The starting design is a 64-residue minibinder that rests its first and third helices against a DUF177 domain-containing protein from Ammoniphilus. All structures and outcomes are computed, with each effect drawn from comparing predicted interfaces rather than from measurement.

Target: MKILVNELEKVQGQRQQLEGPVITKGIKYPHLQFENFTFMGQAQKIAELVDVAGDLSGAIKTGCSRCATPTTYDFSTSFSEQFSDQIEQVDDDEDEAESEIIPYQGVEIDLTPYFRQTILLDMPQIYLCSDTCKGLCPTCGTNWNEQTCSCNNERIDPRLADLALFFKKDKE

Starting binder: MKRREFKRAVREFIDAEKFEEKARYLLKALAYLRKKIFKSKKYRRIYFNLQQYYEEFEEAYKNQ

Here is the predicted structure of the unmutated complex.
Amino acid sequence: MKILVNELEKVQGQRQQLEGPVITKGIKYPHLQFENFTFMGQAQKIAELVDVAGDLSGAIKTGCSRCATPTTYDFSTSFSEQFSDQIEQVDDDEDEAESEIIPYQGVEIDLTPYFRQTILLDMPQIYLCSDTCKGLCPTCGTNWNEQTCSCNNERIDPRLADLALFFKKDKE
Amino acid sequence: MKRREFKRAVREFIDAEKFEEKARYLLKALAYLRKKIFKSKKYRRIYFNLQQYYEEFEEAYKNQ
Repeated sequence: MKILVNELEKVQGQRQQLEGPVITKGIKYPHLQFENFTFMGQAQKIAELVDVAGDLSGAIKTGCSRCATPTTYDFSTSFSEQFSDQIEQVDDDEDEAESEIIPYQGVEIDLTPYFRQTILLDMPQIYLCSDTCKGLCPTCGTNWNEQTCSCNNERIDPRLADLALFFKKDKE
Repeated sequence: MKRREFKRAVREFIDAEKFEEKARYLLKALAYLRKKIFKSKKYRRIYFNLQQYYEEFEEAYKNQ
């Protein structure tokens, strides 16, 4: 999805509807499938500032983080970025600023890298089939949402077992 | 390393096709995040998501 800056300049100060499919090809996780991602929002140019704001939404298909049951997570996040061709590269070492004005050159802005970045940075760590998912037995793998087992899991809270496995993968 | 450089590293990681390039940018992004995980739950979440990706990505590469 590209913004034609000259077209925004012709209607300066008027919000132009901007919507369409979002290319997620660069976001590759082996266990995640990104489907039907779209942006719905507006763009406008006021003076030298190009403002783009709206919502990114789509579906993430994966296995439930606790029981591996196939699930579809409905993803939605807000998008807000500002661009200018009248600024030098601005360094910001302070962590309080979550947005910054992005320099660009020429007559168009490709939003695809910024859409994909926003999706990657805002996607959740845990995907559940249900808020009440009981998970799998860490000893035998029984899906506790469907049946019970007789395994002794003393000193292991089933809700915490998946988090422990994630932290054990951190080799750094 | 600055937040702008981190965001660029994330974009370059997404765009890179060669393993060495993806790994370089991903490790650069992880280095920034590691210093920030005590400041924000958001940065901590992103760090662990990217760390998991790095481990799976490295494993897939070694088996080619």

The binder's Phe6, Val10, Phe13, Ile14, Ile46 and Leu50 gather around Leu120 and Leu121 on a target helix. Its basic N-terminal end faces an acidic target loop, while helix 3 reaches the target loops around Tyr29 and Met123. This design is the first baseline.

## Mutant 1

With N49E and E55D, the complex seems more loosely bound in the prediction. In helix 3, Asn49 hydrogen-bonds to the backbone of the target's Met123 and Pro124, whereas Glu55 has no lasting contact. Glutamate cannot donate hydrogen bonds to backbone carbonyls, a possible cause, though the mutant's placement is uncertain.

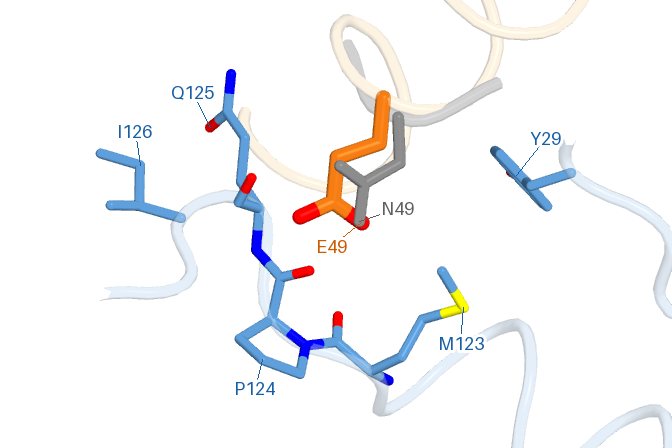
N49E on the baseline pose near target Tyr29, Met123 and Pro124, with the old side chain gray, the new one orange and target residues blue. Only one of the repeated predictions is pictured each time, with dashes for its possible hydrogen bonds; the discussion ignores those that don't recur across predictions.

## Mutant 2

Following R4K, K7E and I14F, the target is expected to be bound less well than by the baseline. In helix 1, Arg4 and Lys7 hydrogen-bond to the acidic target loop's backbone, and Ile14 nestles against target Gly26, Arg116 and Leu120. No reliable pose emerges; charge repulsion at 7 or crowding at 14 could be responsible.

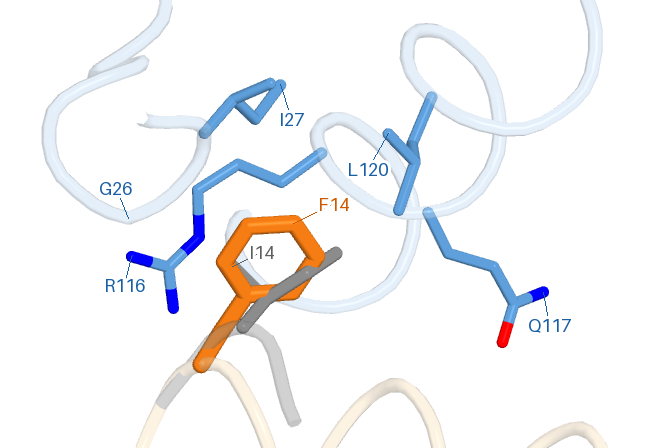
I14F overlaid on the baseline pose, beside target Gly26, Arg116 and Leu120.

## Mutant 3

In this binder, N49K and E56Y boost predicted binding. Lys49 lies along the target's Tyr29, Met123 and Gln125 and hydrogen-bonds to the backbone of Leu120, Leu121 and Met123. Its amine plausibly suits the carbonyls exposed where that helix ends. Tyr56 rests on target Pro30, which Glu56 only grazed.

The pose shifts, bringing binder Tyr53 onto Pro30 too, while binder Arg4 and Arg45 lose backbone hydrogen bonds. The mutations share the credit, and both enter the baseline.

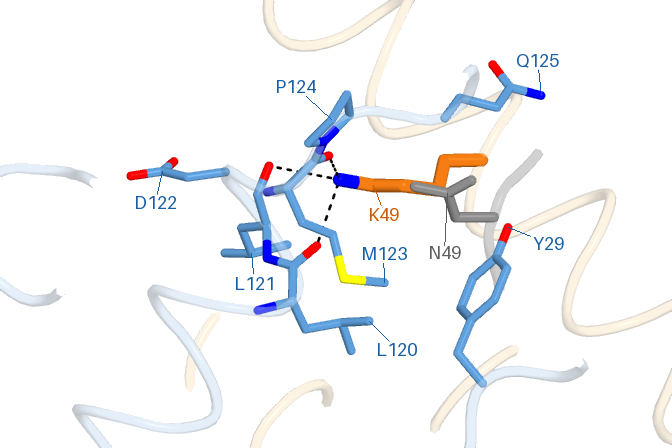
N49K among target Tyr29, Leu120, Leu121, Met123 and Gln125.

## Mutant 4

The model says F48Y, L50P and Y53R greatly weaken the interface. Phe48 only brushes target Gln125, but Leu50 covers target Leu120, and Tyr53 lies against both that leucine and the Lys28–Pro30 loop. The mutant cannot be placed reliably. Proline probably disrupts helix 3, and arginine sacrifices an aromatic surface.

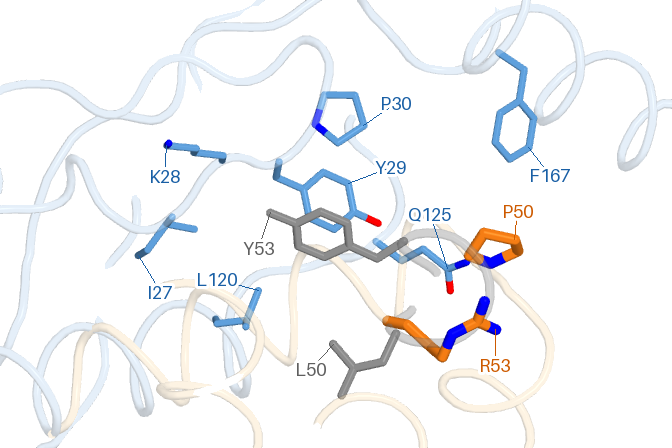
Y53R and L50P overlaid on the baseline pose, near target Lys28, Tyr29, Pro30 and Leu120.

## Mutant 5

For R8L, V10Y and E59Q, the computed verdict is far worse. Of the original residues, only Val10 in helix 1 keeps steady contact, against target Gln117 and Leu121. Tyrosine may be too large for that space, though there is no dependable pose to confirm it.

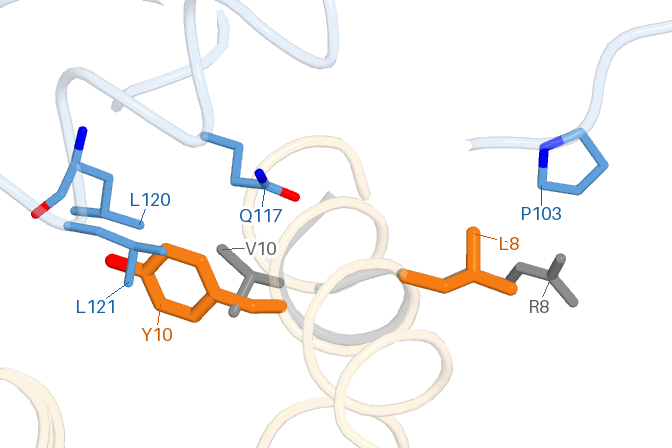
V10Y and R8L overlaid on the baseline pose, near target Gln117, Leu120 and Leu121.

## Mutant 6

Introduced together, R11S and Y43W give a predicted affinity that is badly compromised. Arg11 stretches across target Pro113 and Tyr114 and hydrogen-bonds to Gln117, a span serine is unlikely to cover. Tyr43 has no consistent contact, but with the new pose unresolved, its replacement may also matter.

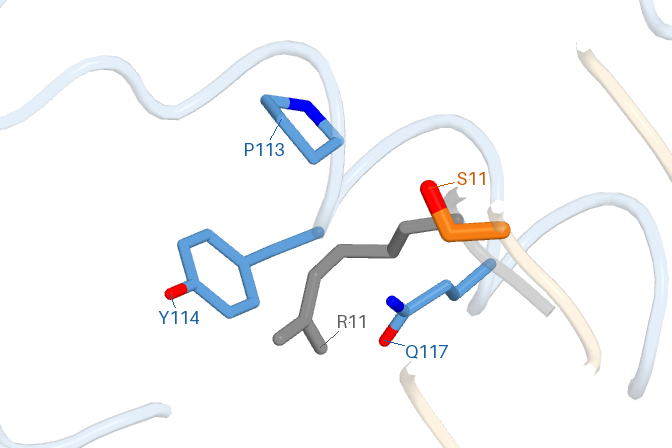
R11S beside target Pro113, Tyr114 and Gln117.

## Mutant 7

With K2R, V10L and Q52E, the modelled complex seems much more loosely bound. Lys2, in the N-terminal loop, touches target Asp91 and Asp93, and Gln52 in helix 3 hydrogen-bonds to target Gln125. Placement becomes uncertain. Leucine may crowd Val10's site, while glutamate gives up an amide donor.

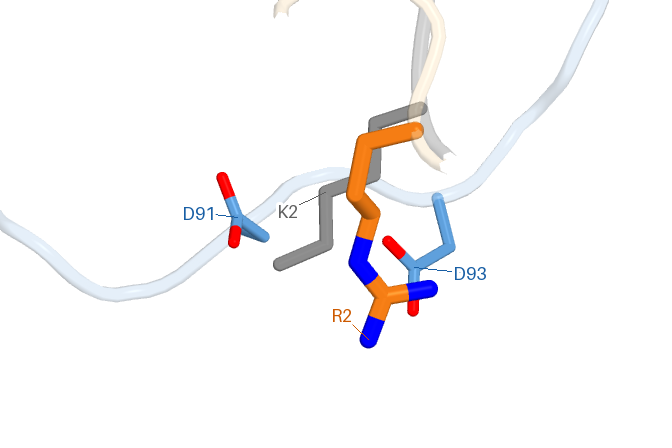
K2R overlaid on the baseline pose, beside target Asp91 and Asp93.

## Mutant 8

Following F6L, R11P and L50I, the target should be bound far less well, by prediction. Phe6 and Leu50 contact target Leu121 and Leu120 respectively, and their replacements reshape that hydrophobic surface. Proline removes Arg11's long side chain and likely distorts helix 1. No convincing pose results.

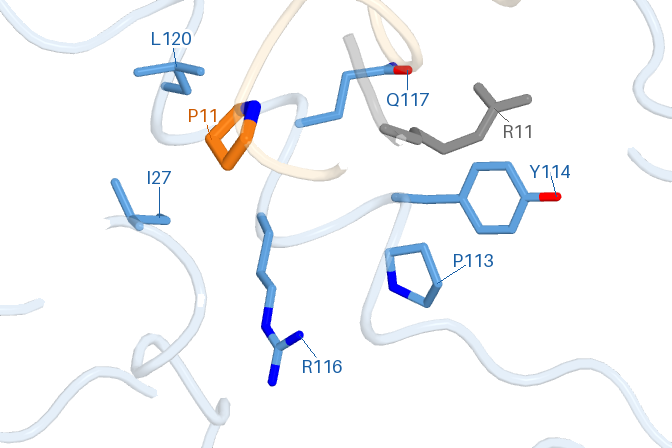
R11P overlaid on the baseline pose, near target Pro113, Tyr114 and Gln117.

## Mutant 9

In this binder, K7R and K42R sharply reduce computed binding. Lys7 leans on target Gln117, and Lys42 in helix 3 has no stable partner. Both mutations keep the positive charge, yet the model finds no trustworthy arrangement. The contacts do not explain this.

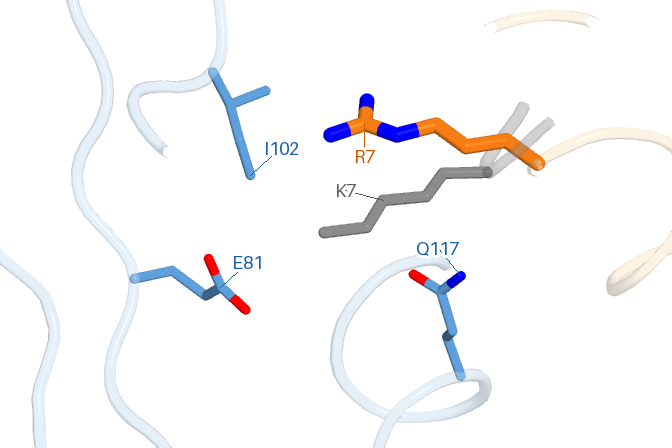
K7R near target Glu81, Ile102 and Gln117.

## Mutant 10

The model says F13W and F48Y weaken the interface substantially. Phe13 in helix 1 sits against target Leu120, where tryptophan may be too bulky. The pose is doubtful, however, and the hydroxyl added at the peripheral position 48 cannot be ruled out as a cause.

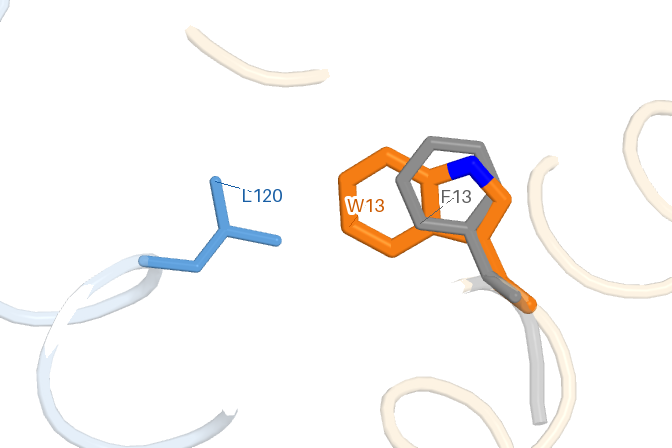
F13W overlaid on the baseline pose, beside target Leu120.

## Mutant 11

For R3T, K7E and Q52R, the predicted call is far worse. Arg3 forms a salt bridge with target Glu100, Lys7 touches target Gln117, and Gln52 bonds to target Gln125. The mutant has no settled pose. Removing one positive charge and reversing another probably suits the acidic target surface poorly.

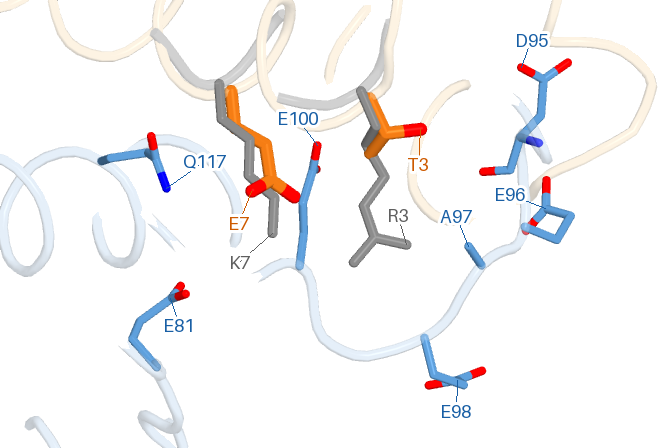
R3T and K7E overlaid on the baseline pose, near target Glu81, Ala97, Glu100 and Gln117.

## Mutant 12

Introduced together, K7R, K42R and F57M give a greatly improved predicted affinity. Arg7 exchanges lysine's contact with target Gln117 for salt bridges to Glu81 and Glu100, while binder Arg3 loses its bridge to Glu100. Arg42 gains one with target Asp122. Arginine's broad, charged tip is well suited to such carboxylates.

Yet only F57M separates this from mutant 9, and neither Phe57 nor Met57 in helix 3 steadily touches the target. The contacts leave its effect unexplained; it might alter the binder's own packing. All three mutations join the baseline.

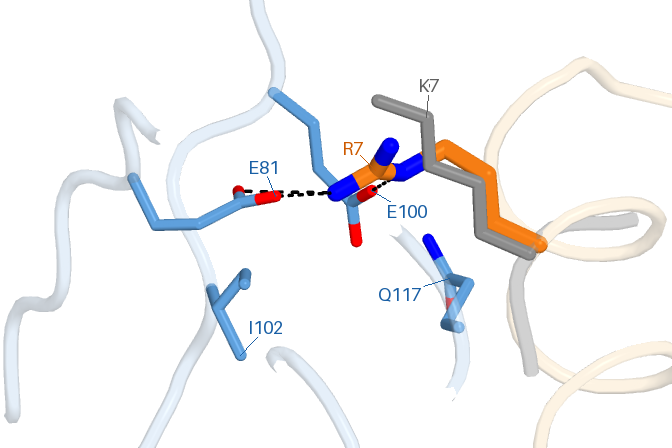
K7R near target Glu81, Glu100 and Gln117.

## Mutant 13

With V10G and Q52K, the computed complex seems far looser. Val10 contacts target Gln117 and Leu121, and Gln52 now hydrogen-bonds to target Tyr29 and Gln125. Glycine may leave a cavity and destabilize helix 1, while lysine cannot accept hydrogen bonds. The resulting pose is unreliable.

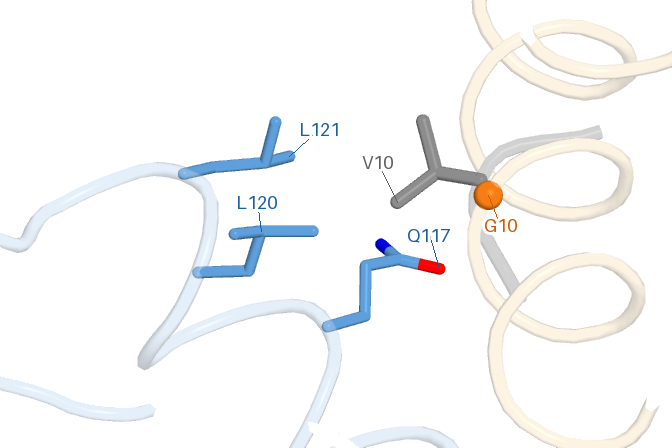
V10G overlaid on the baseline pose, near target Gln117, Leu120 and Leu121.

## Mutant 14

Following K2L, R7G and I14V, the target is predicted to be bound much less well. The mutations remove Lys2's bond to the target Asp91 backbone, eliminate Arg7's salt bridges and shorten the side chain facing target Leu120. Any could contribute, and the binder's position is left unclear.

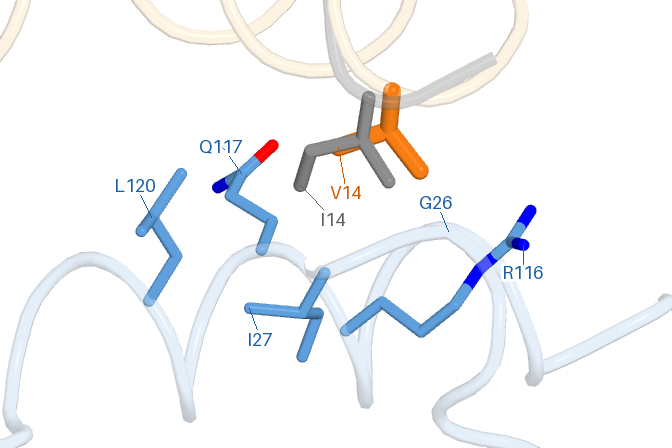
I14V overlaid on the baseline pose, beside target Gly26, Arg116 and Leu120.

## Mutant 15

In this binder, R4F, F13Y and K49N markedly reduce predicted binding. Arg4 pairs with target Glu100, which phenylalanine cannot do. Tyr13 would bring a hydroxyl near target Leu120, and asparagine probably falls short of Lys49's reach to the target helix end. No credible pose is available to distinguish these explanations.

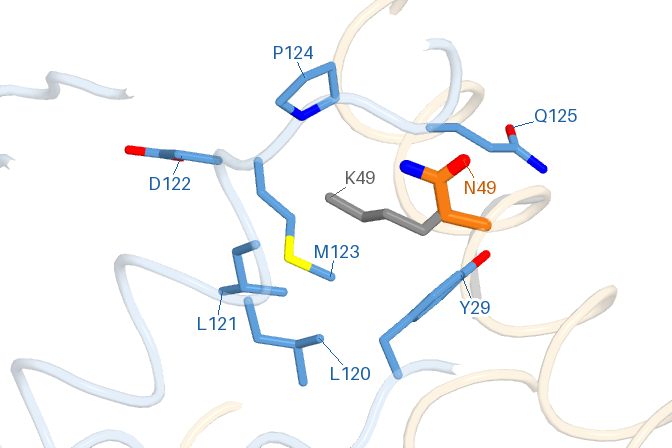
K49N overlaid on the baseline pose, among target Tyr29, Leu120, Leu121 and Met123.

## Mutant 16

The model says K2R and L50M severely weaken the interface. Lys2 meets target Asp91 and Asp93, and Leu50 meets target Leu120. Charge and hydrophobicity are preserved, so shape may matter, but the old contacts offer no clear explanation and the new pose is uncertain.

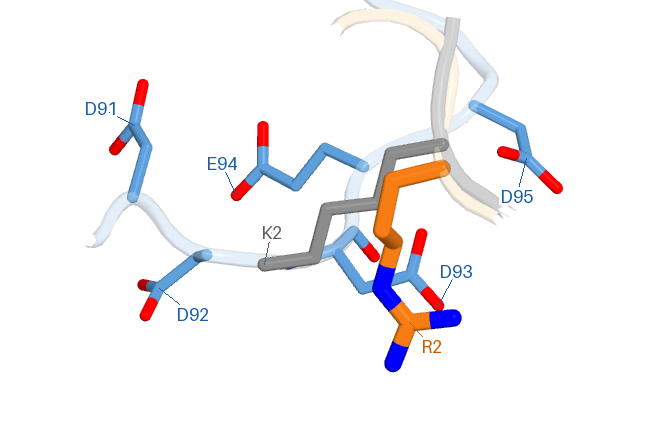
K2R overlaid on the baseline pose, beside target Asp91 through Asp95.

## Mutant 17

For R4L, R11Y and Y53R, the computed verdict is far worse. The mutations replace Arg4's partnership with target Glu100, Arg11's with target Gln117, and Tyr53's ring against target Lys28–Pro30. The mutant cannot be positioned with confidence, plausibly because three anchors change at once.

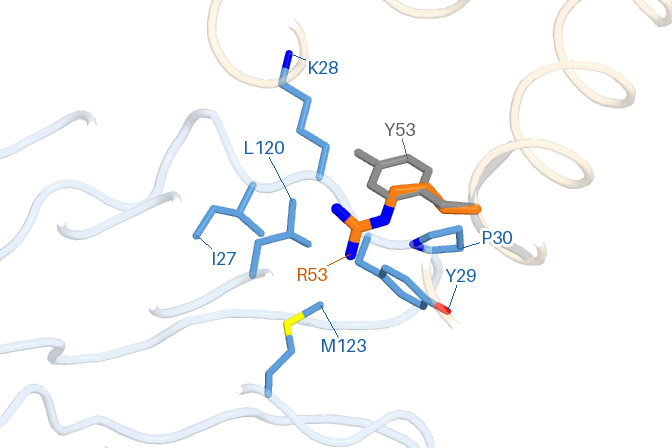
Y53R overlaid on the baseline pose, near target Lys28, Tyr29 and Pro30.

## What the target wants

The best design is mutant 12, carrying K7R, K42R, N49K, E56Y and F57M. Its interface is confidently modelled, and its predicted binding is far better than the starting design's.

Final binder: MKRREFRRAVREFIDAEKFEEKARYLLKALAYLRKKIFKSKRYRRIYFKLQQYYEYMEEAYKNQ

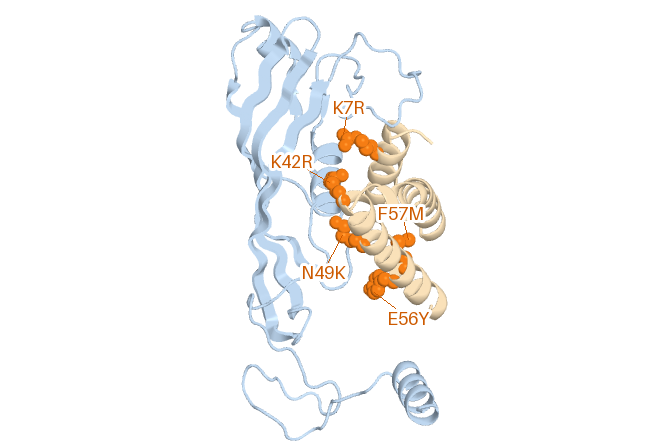
The final complex, with the target pale blue, the binder pale orange and side chains that differ from the start as orange spheres.

The predictions favor a closely fitted hydrophobic center, with binder Val10, Phe13, Ile14, Ile46 and Leu50 around target Leu120 and Leu121. Beside it, binder Arg11 spans target Pro113, Tyr114 and Gln117, and binder Asp15 pairs with target Arg116.

On helix 3, they favor lysine at 49 for the target's backbone carbonyls, glutamine at 52 for target Tyr29 and Gln125, and tyrosines at 53 and 56 against target Pro30. Around the edge, they favor positive charge: binder Lys2, Arg4, Arg7, Lys36 and Arg42 face target Asp93, Glu100, Glu81, Asp95 and Asp122, respectively. The arginines at 7 and 42 are favored only in the company of Met57.

The predictions argue against proline or glycine in the contact helices, acidic residues at 7 or 49, and resizing the hydrophobic center. Every mutant combines several mutations, so these preferences for individual positions remain inferences.